# Designing a minibinder for the DUF1934 domain-containing protein of Streptococcus sanguinis

Target sequence: MAKIKIISLDDTDNIIIQIGDKKLEAMISVALYNLKEGEEYDAELTFYMFGDFKLQLAANERYDITHIENYSYAITGKMIDSETIDVGFSISSEWLADYSYLVGQYVTCKLDRLEVNFL

Starting binder: QSYPRWLLALLVRVYRELREAGNPEFVEELREELIELIREYKRGRRPLPALFFFIRRLFRRVRQ

Folding the sequences together gives this model.
């Protein structure tokens, strides 16, 4: 879970959120309640992969999230459990399940689509 | 077998309507169960007993 502010919301599943000083483009996957621009929510950040997923040890022990294109990002951070990478905030995903041997280490990967759940 | 996407979307929609109309204790129990179903669906699992109980509880409440 992360505290986020909704910056932009339209009639589609596209959303721009703010976490701390970062603005991220994402797709809403599930929303269990009505959302309004400018309001803050606790949200779950996750991702979906269209292609193969590969998680690697990071060259540097740092937190980073860098926009590639559309909803795709490159991230670096600490794998804090078998479902979660910490990049200054938590990103969780079932795609991490095969990489539990990397828990406790800094890792890097490319995400095809950043997603947000409002549960 | 995965859940059909339309079924999950329907359950979420009915839940949101009950949330706006409803009893907060019952709505919170439904929320926790719905979240678990969503996560199991996204993990590729088929928790059919839990789905069946959720559907029964949901429609029992709508009828009341």
């Amino acid at each position: 879970m992360a505290k986020i502010k909704i910056i932009s919301l339209d009639d589609t599943d596209n959303i721009i959120i703010q976490i701390g000083d970062k603005k991220l483009e994402a797709m809403i996957s599930v929303a269990l309640y009505n959302l309004k621009e400018g309001e803050e929510y606790d949200a779950e950040l996750t991702f979906y992969m269209f292609g193969d997923f590969k998680l690697q040890l990071a060259a540097n022990e740092r937190y980073d999230i860098t926009h590639i294109e559309n909803y795709s990002y490159a991230i670096t951070g600490k794998m804090i459990d078998s479902e979660t990478i910490d990049v200054g905030f938590s990103i969780s995903s079932e795609w991490l399940a095969d990489y539990s041997y990397l828990v406790g280490q800094y890792v890097t990967c490319k995400l095809d689509r950043l997603e947000v759940n409002f549960l | 077998q995965s859940y059909p996407r339309w079924l999950l979307a329907l359950l979420v929609r009915v839940y949101r309507e009950l949330r706006e109309a409803g009893n907060p204790e019952f709505v919170e129990e439904l929320r926790e169960e719905l979240i678990e179903l969503i996560r199991e669906y996204k993990r590729g699992r088929r928790p059919l007993p839990a789905l069946f109980f959720f559907i029964r509880r949901l429609f029992r409440r709508v009828r009341q």

All structures and outcomes here come from computed predictions of the interface, not from measurements.

## The charged contacts

Step 1. What do K42H and R43P, in the binder's second helix, do to the starting design?

Prediction: The pair is computed to be unfavorable, so the start remains the reference, the best design so far. Binder Lys42 hydrogen-bonds to target Ser29 and Asn117, whereas His42 rests against target Glu94. Pro43 gives up Arg43's salt bridges to target Glu83 and Glu94, and may also distort the helix.

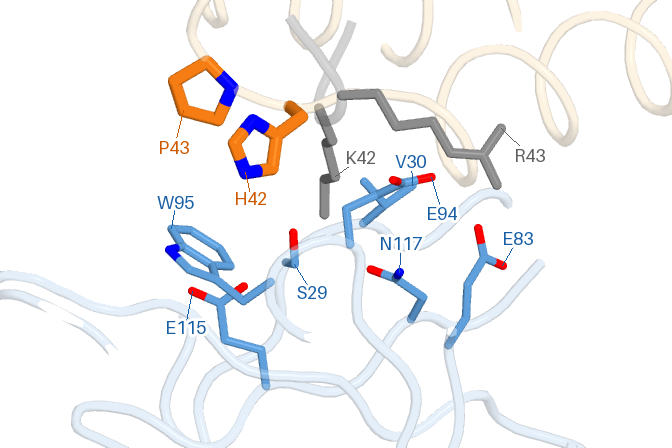
K42H and R43P, with old side chains gray and new ones orange, near target residues in blue, including Ser29, Glu83, Glu94 and Asn117. The close-ups each come from a single predicted structure, whose polar contacts are dashed; the text follows the consensus of the predictions, so the two can differ.

Step 2. How does the reference respond to R19F, R39L and R43E?

Prediction: Predicted affinity is far lower, and no reliable pose emerges. Binder Arg19 normally lies against target Tyr33, while Arg39 and Arg43 pair with target glutamates. Leucine cannot form a salt bridge, and Glu43 probably repels its acidic neighbors.

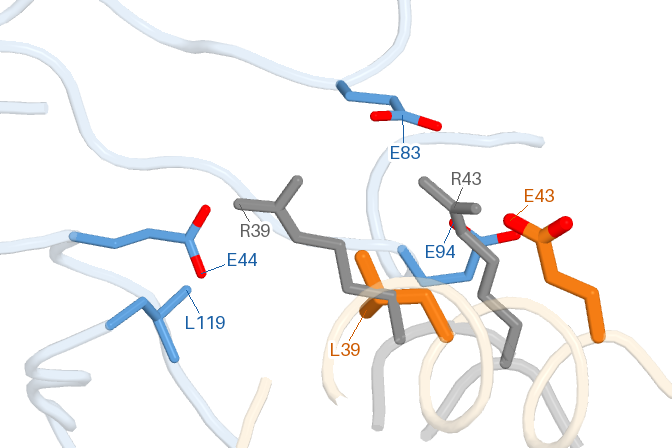
R43E and R39L, overlaid on the reference pose, with target Glu44, Glu83 and Glu94.

Step 3. What about R16A, R39K and R43K?

Prediction: The variant is predicted to bind much more weakly. The lysines preserve charge, but alanine cannot reproduce binder Arg16's hydrogen bonds to target Asn34 and the Ala31 backbone. That loss is a plausible cause, though no dependable structure confirms it.

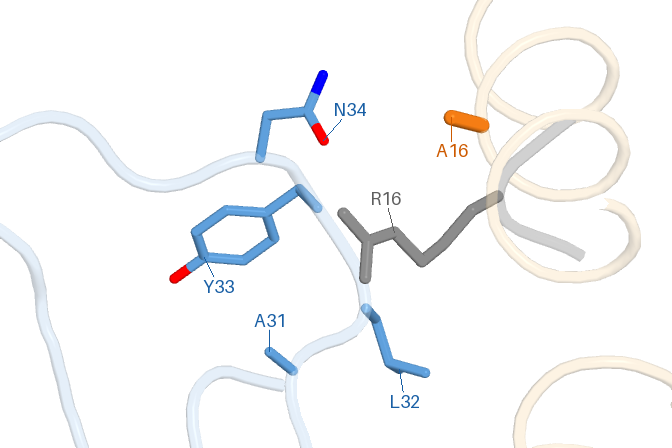
R16A beside target Ala31, Leu32, Tyr33 and Asn34.

## Around target Leu32

Step 4. What follows from Y15F, P24T and I35V?

Prediction: The set is predicted to be harmful, and its placement is uncertain. In the reference, Tyr15 and Ile35 touch target Leu32, Ile35 also reaches target Leu119, and Pro24 has no lasting partner. The contacts do not reveal which mutation is responsible.

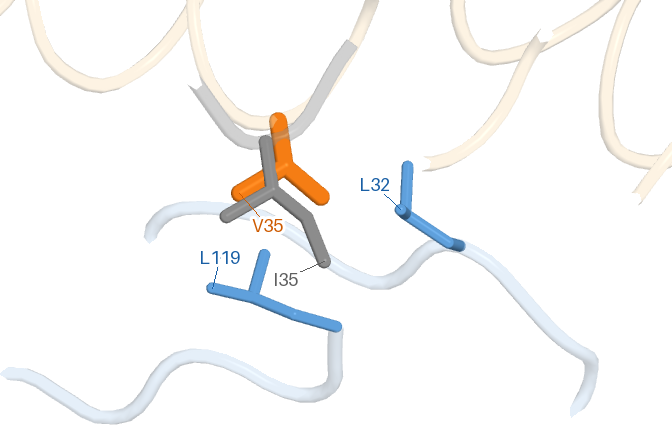
I35V with target Leu32 and Leu119.

Step 5. How do the aromatic mutations R31F and I35W fare?

Prediction: They are computed to be strongly unfavorable, with no trustworthy pose. Phenylalanine cannot keep binder Arg31's hydrogen bond to the backbone of target Leu119, and tryptophan may be too bulky for the space by target Leu32 and Leu119.

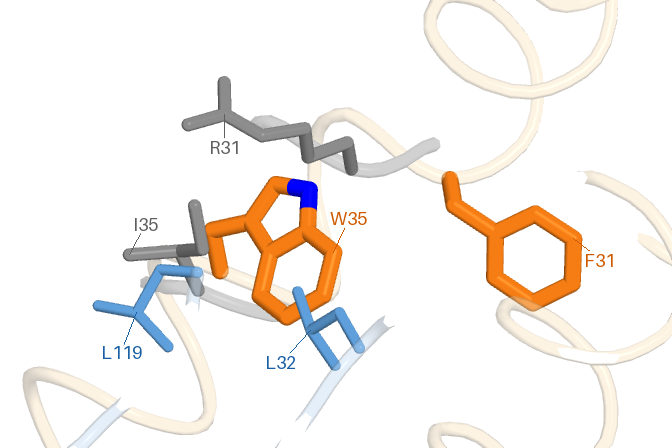
I35W and R31F, overlaid on the reference pose, near target Leu32 and Leu119.

Step 6. What is the effect of V12N, R39M and R43K?

Prediction: Predicted affinity is much lower, and the complex is poorly defined. Asn12 puts a polar group where binder Val12 meets the hydrophobic target Leu32, and Met39 lacks the charge to pair with target Glu44. Either could matter, as could the shorter reach of Lys43.

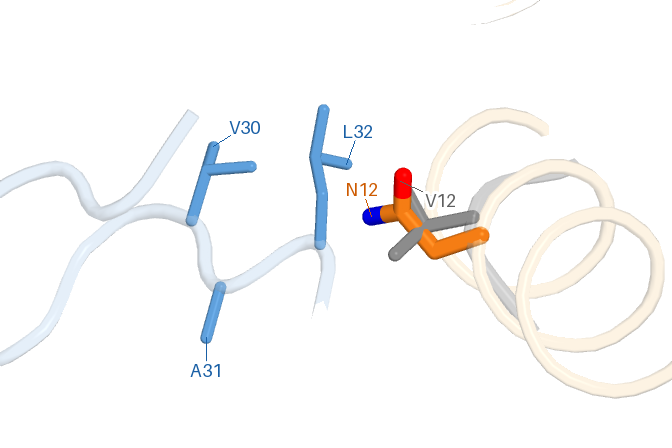
V12N, overlaid on the reference pose, with target Val30, Ala31 and Leu32.

Step 7. What happens with R16S and R39W?

Prediction: The pair is predicted to be very harmful and yields no convincing pose. Serine is probably too short to replace binder Arg16 along target Ala31, Leu32 and Asn34, while tryptophan forfeits the salt bridge to target Glu44.

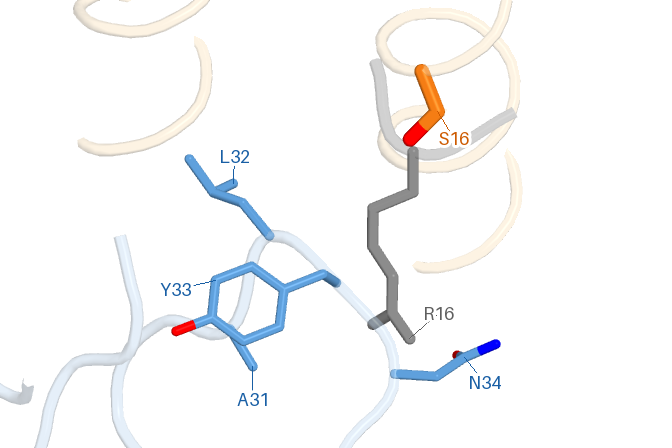
R16S beside target Ala31, Leu32, Tyr33 and Asn34.

## Along the target loop from Ser29 to Asn34

Step 8. What does K42F do alone?

Prediction: It is computed to be highly unfavorable. A phenyl ring cannot make binder Lys42's hydrogen bonds to target Ser29 and Asn117, and apparently finds no compensating fit in this sequence. No clear pose is available to check this.

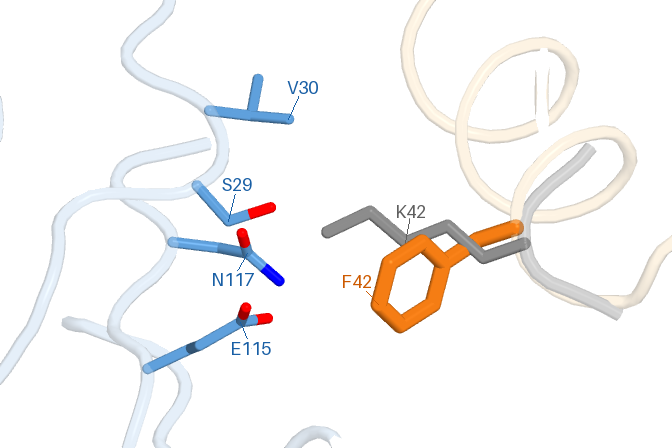
K42F, overlaid on the reference pose, with target Ser29, Val30, Glu115 and Asn117.

Step 9. How does I38E affect the reference, which is still the starting design?

Prediction: The variant is predicted to bind more weakly, in an uncertain position. Binder Ile38 sits against target Val30, and burying a carboxylate beside that nonpolar side chain is likely costly.

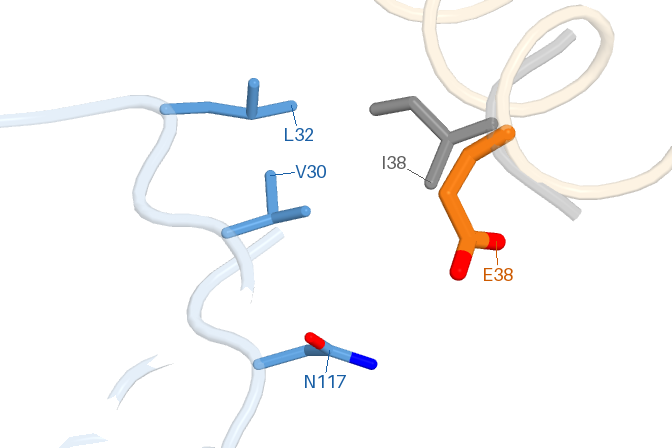
I38E, overlaid on the reference pose, near target Val30, Leu32 and Asn117.

Step 10. How does I38V affect the same reference?

Prediction: It is predicted to be helpful, and this variant becomes the reference. Binder Val38 keeps target Val30 and also touches Leu119. Elsewhere, binder Arg5 gains a salt bridge to target Glu115, Leu34 meets target Leu32, and Arg39 packs against target Glu44, although Arg31 loses its hydrogen bond. A smaller side chain that stays hydrophobic may let the helix settle better.

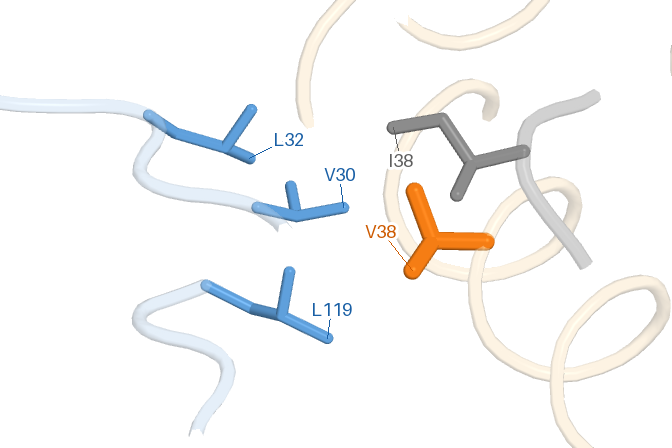
I38V with target Val30, Leu32 and Leu119.

Step 11. What comes of R16V, R19M and R45D?

Prediction: Predicted affinity is far lower, with no settled pose. Valine cannot supply binder Arg16's hydrogen bonds, Met19 replaces a residue touching target Tyr33, and Asp45 puts a negative charge where Arg45 pairs with target Glu83. Their effects cannot be separated.

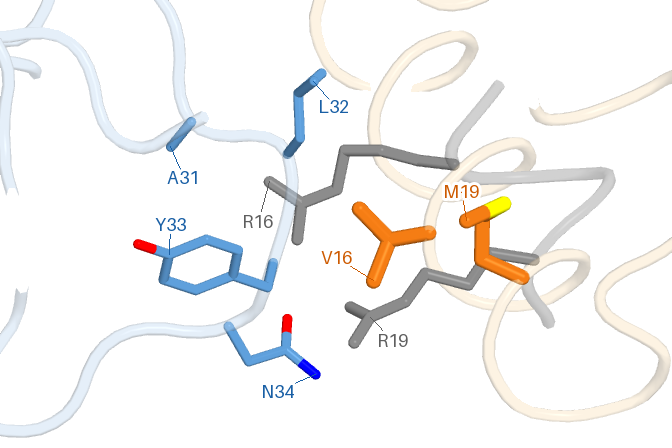
R16V and R19M beside target Ala31, Leu32, Tyr33 and Asn34.

Step 12. What results from combining N23E with K42F?

Prediction: This variant is predicted to bind more tightly and takes over as the reference. Binder Phe42 trades the lysine's hydrogen bond to target Ser29 and salt bridge to Glu115 for packing against Ser29, Val30 and Asn117. It retains contact with target Thr46 and a backbone hydrogen bond to Glu94. Binder Arg19 leaves target Tyr33, and position 23 has no stable contact before or after.

The contrast with step 8 shows that context matters. Val38 may position the helix to accommodate the ring, but a contribution from N23E cannot be excluded.

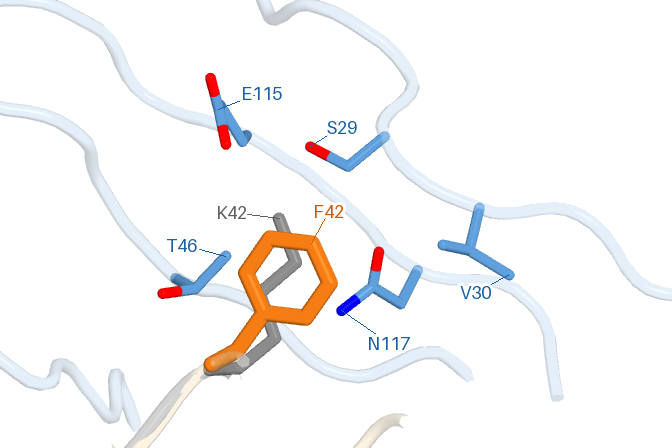
K42F among target Ser29, Val30, Thr46, Glu115 and Asn117.

## Around target Leu119 and Leu32

Step 13. What do E23D, I35V and V62L change?

Prediction: They are predicted to be harmless but offer no gain, so the reference stays. Binder Val35 touches target Leu119 just as Ile35 does, and positions 23 and 62 make no persistent target contact.

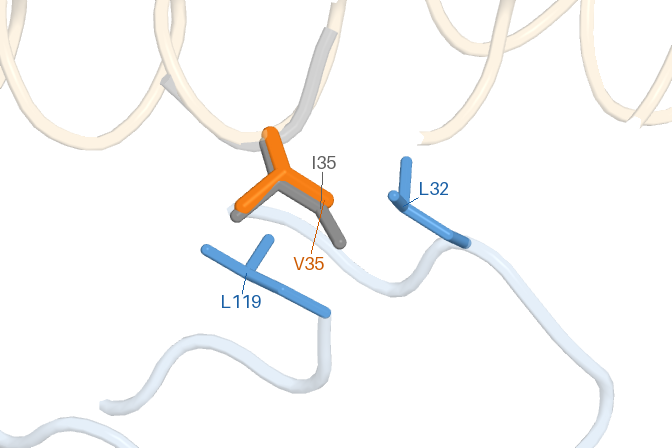
I35V near target Leu32 and Leu119.

Step 14. How do P4A, R31H and E32D fare?

Prediction: The set is computed to be unfavorable. Binder His31 only grazes target Leu32 and Leu119, where Arg31 has no steady partner, and positions 4 and 32 remain unengaged. Binder Arg5 moves from target Glu115 and Arg113 to the Ser29 backbone. These shifts do not clearly explain the decline.

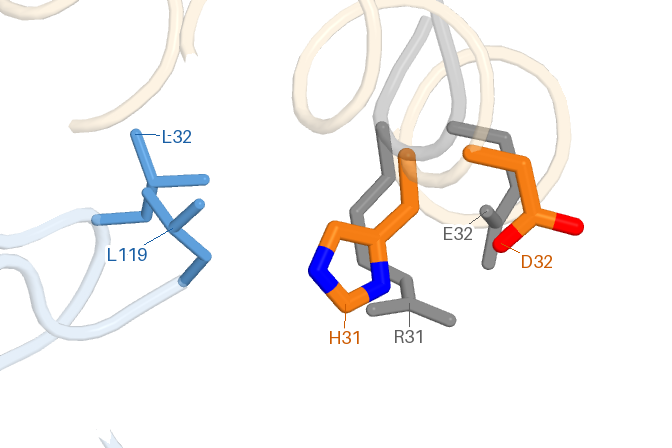
R31H and E32D with target Leu32 and Leu119.

Step 15. What is the outcome of R16K, I35V and R43P?

Prediction: The variant is predicted to bind far more weakly and cannot be placed reliably. Lysine keeps binder Arg16's charge but lacks its broad hydrogen-bonding group. Proline removes the salt bridge to target Glu83 and may disturb the helix. Step 13 makes I35V a less likely cause.

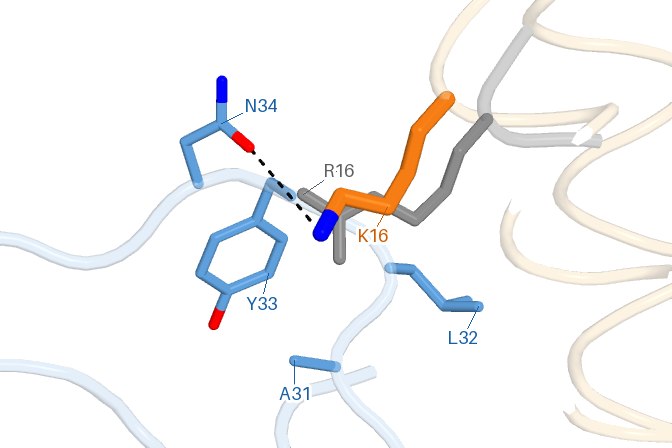
R16K beside target Ala31, Leu32, Tyr33 and Asn34.

Step 16. What happens with L11A, I35V and L51M?

Prediction: Predicted affinity is higher, and the mutations are kept. Binder Val35 still meets target Leu119, while positions 11 and 51 have no regular target partner. Binder Arg43 gains a hydrogen bond to target Ser92. Binder Arg5 leaves target Glu115 and the like-charged Arg113 to hydrogen-bond with the Ser29 backbone, but that also happens in step 14. Repacking within the binder may explain the gain, and no single mutation can be credited.

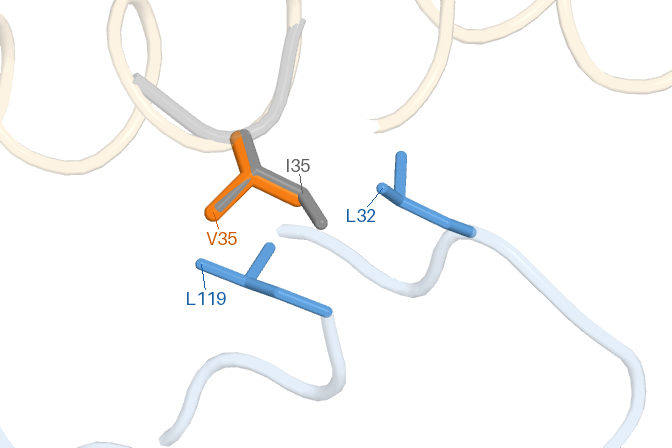
I35V against target Leu32 and Leu119.

## The whole interface

The best design carries L11A, N23E, I35V, I38V, K42F and L51M. It is predicted to bind far more tightly than the start, with a confidently modelled interface.

Final binder: QSYPRWLLALAVRVYRELREAGEPEFVEELREELVELVREYFRGRRPLPAMFFFIRRLFRRVRQ

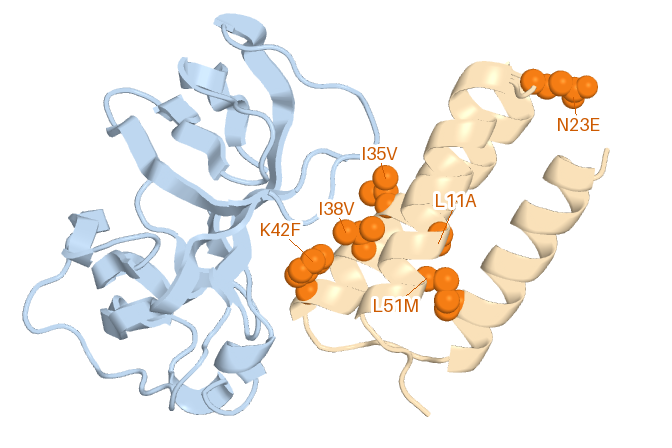
The final complex, with the target pale blue, the binder pale orange and side chains that differ from the start as orange spheres.

The predictions favor a hydrophobic center: binder Val12, Tyr15 and Leu34 against target Leu32, valine or isoleucine at 35 against target Leu119, and a compact valine at 38 against target Val30 and Leu119. Phenylalanine at 42 is favored in the company of Val38 and Glu23, but not alone.

Around this center, they favor binder arginines: Arg16 hydrogen-bonding to target Ala31 and Asn34, Arg39 paired with target Glu44, Arg43 and Arg45 with target Glu83, and Arg46 with target Glu94.

They disfavor an acid at binder position 38. On the less direct evidence of combined mutations, they also disfavor a polar residue at 12, a bulky ring at 35, proline at 43, acids at 43 or 45, and replacing Arg16 or Arg39.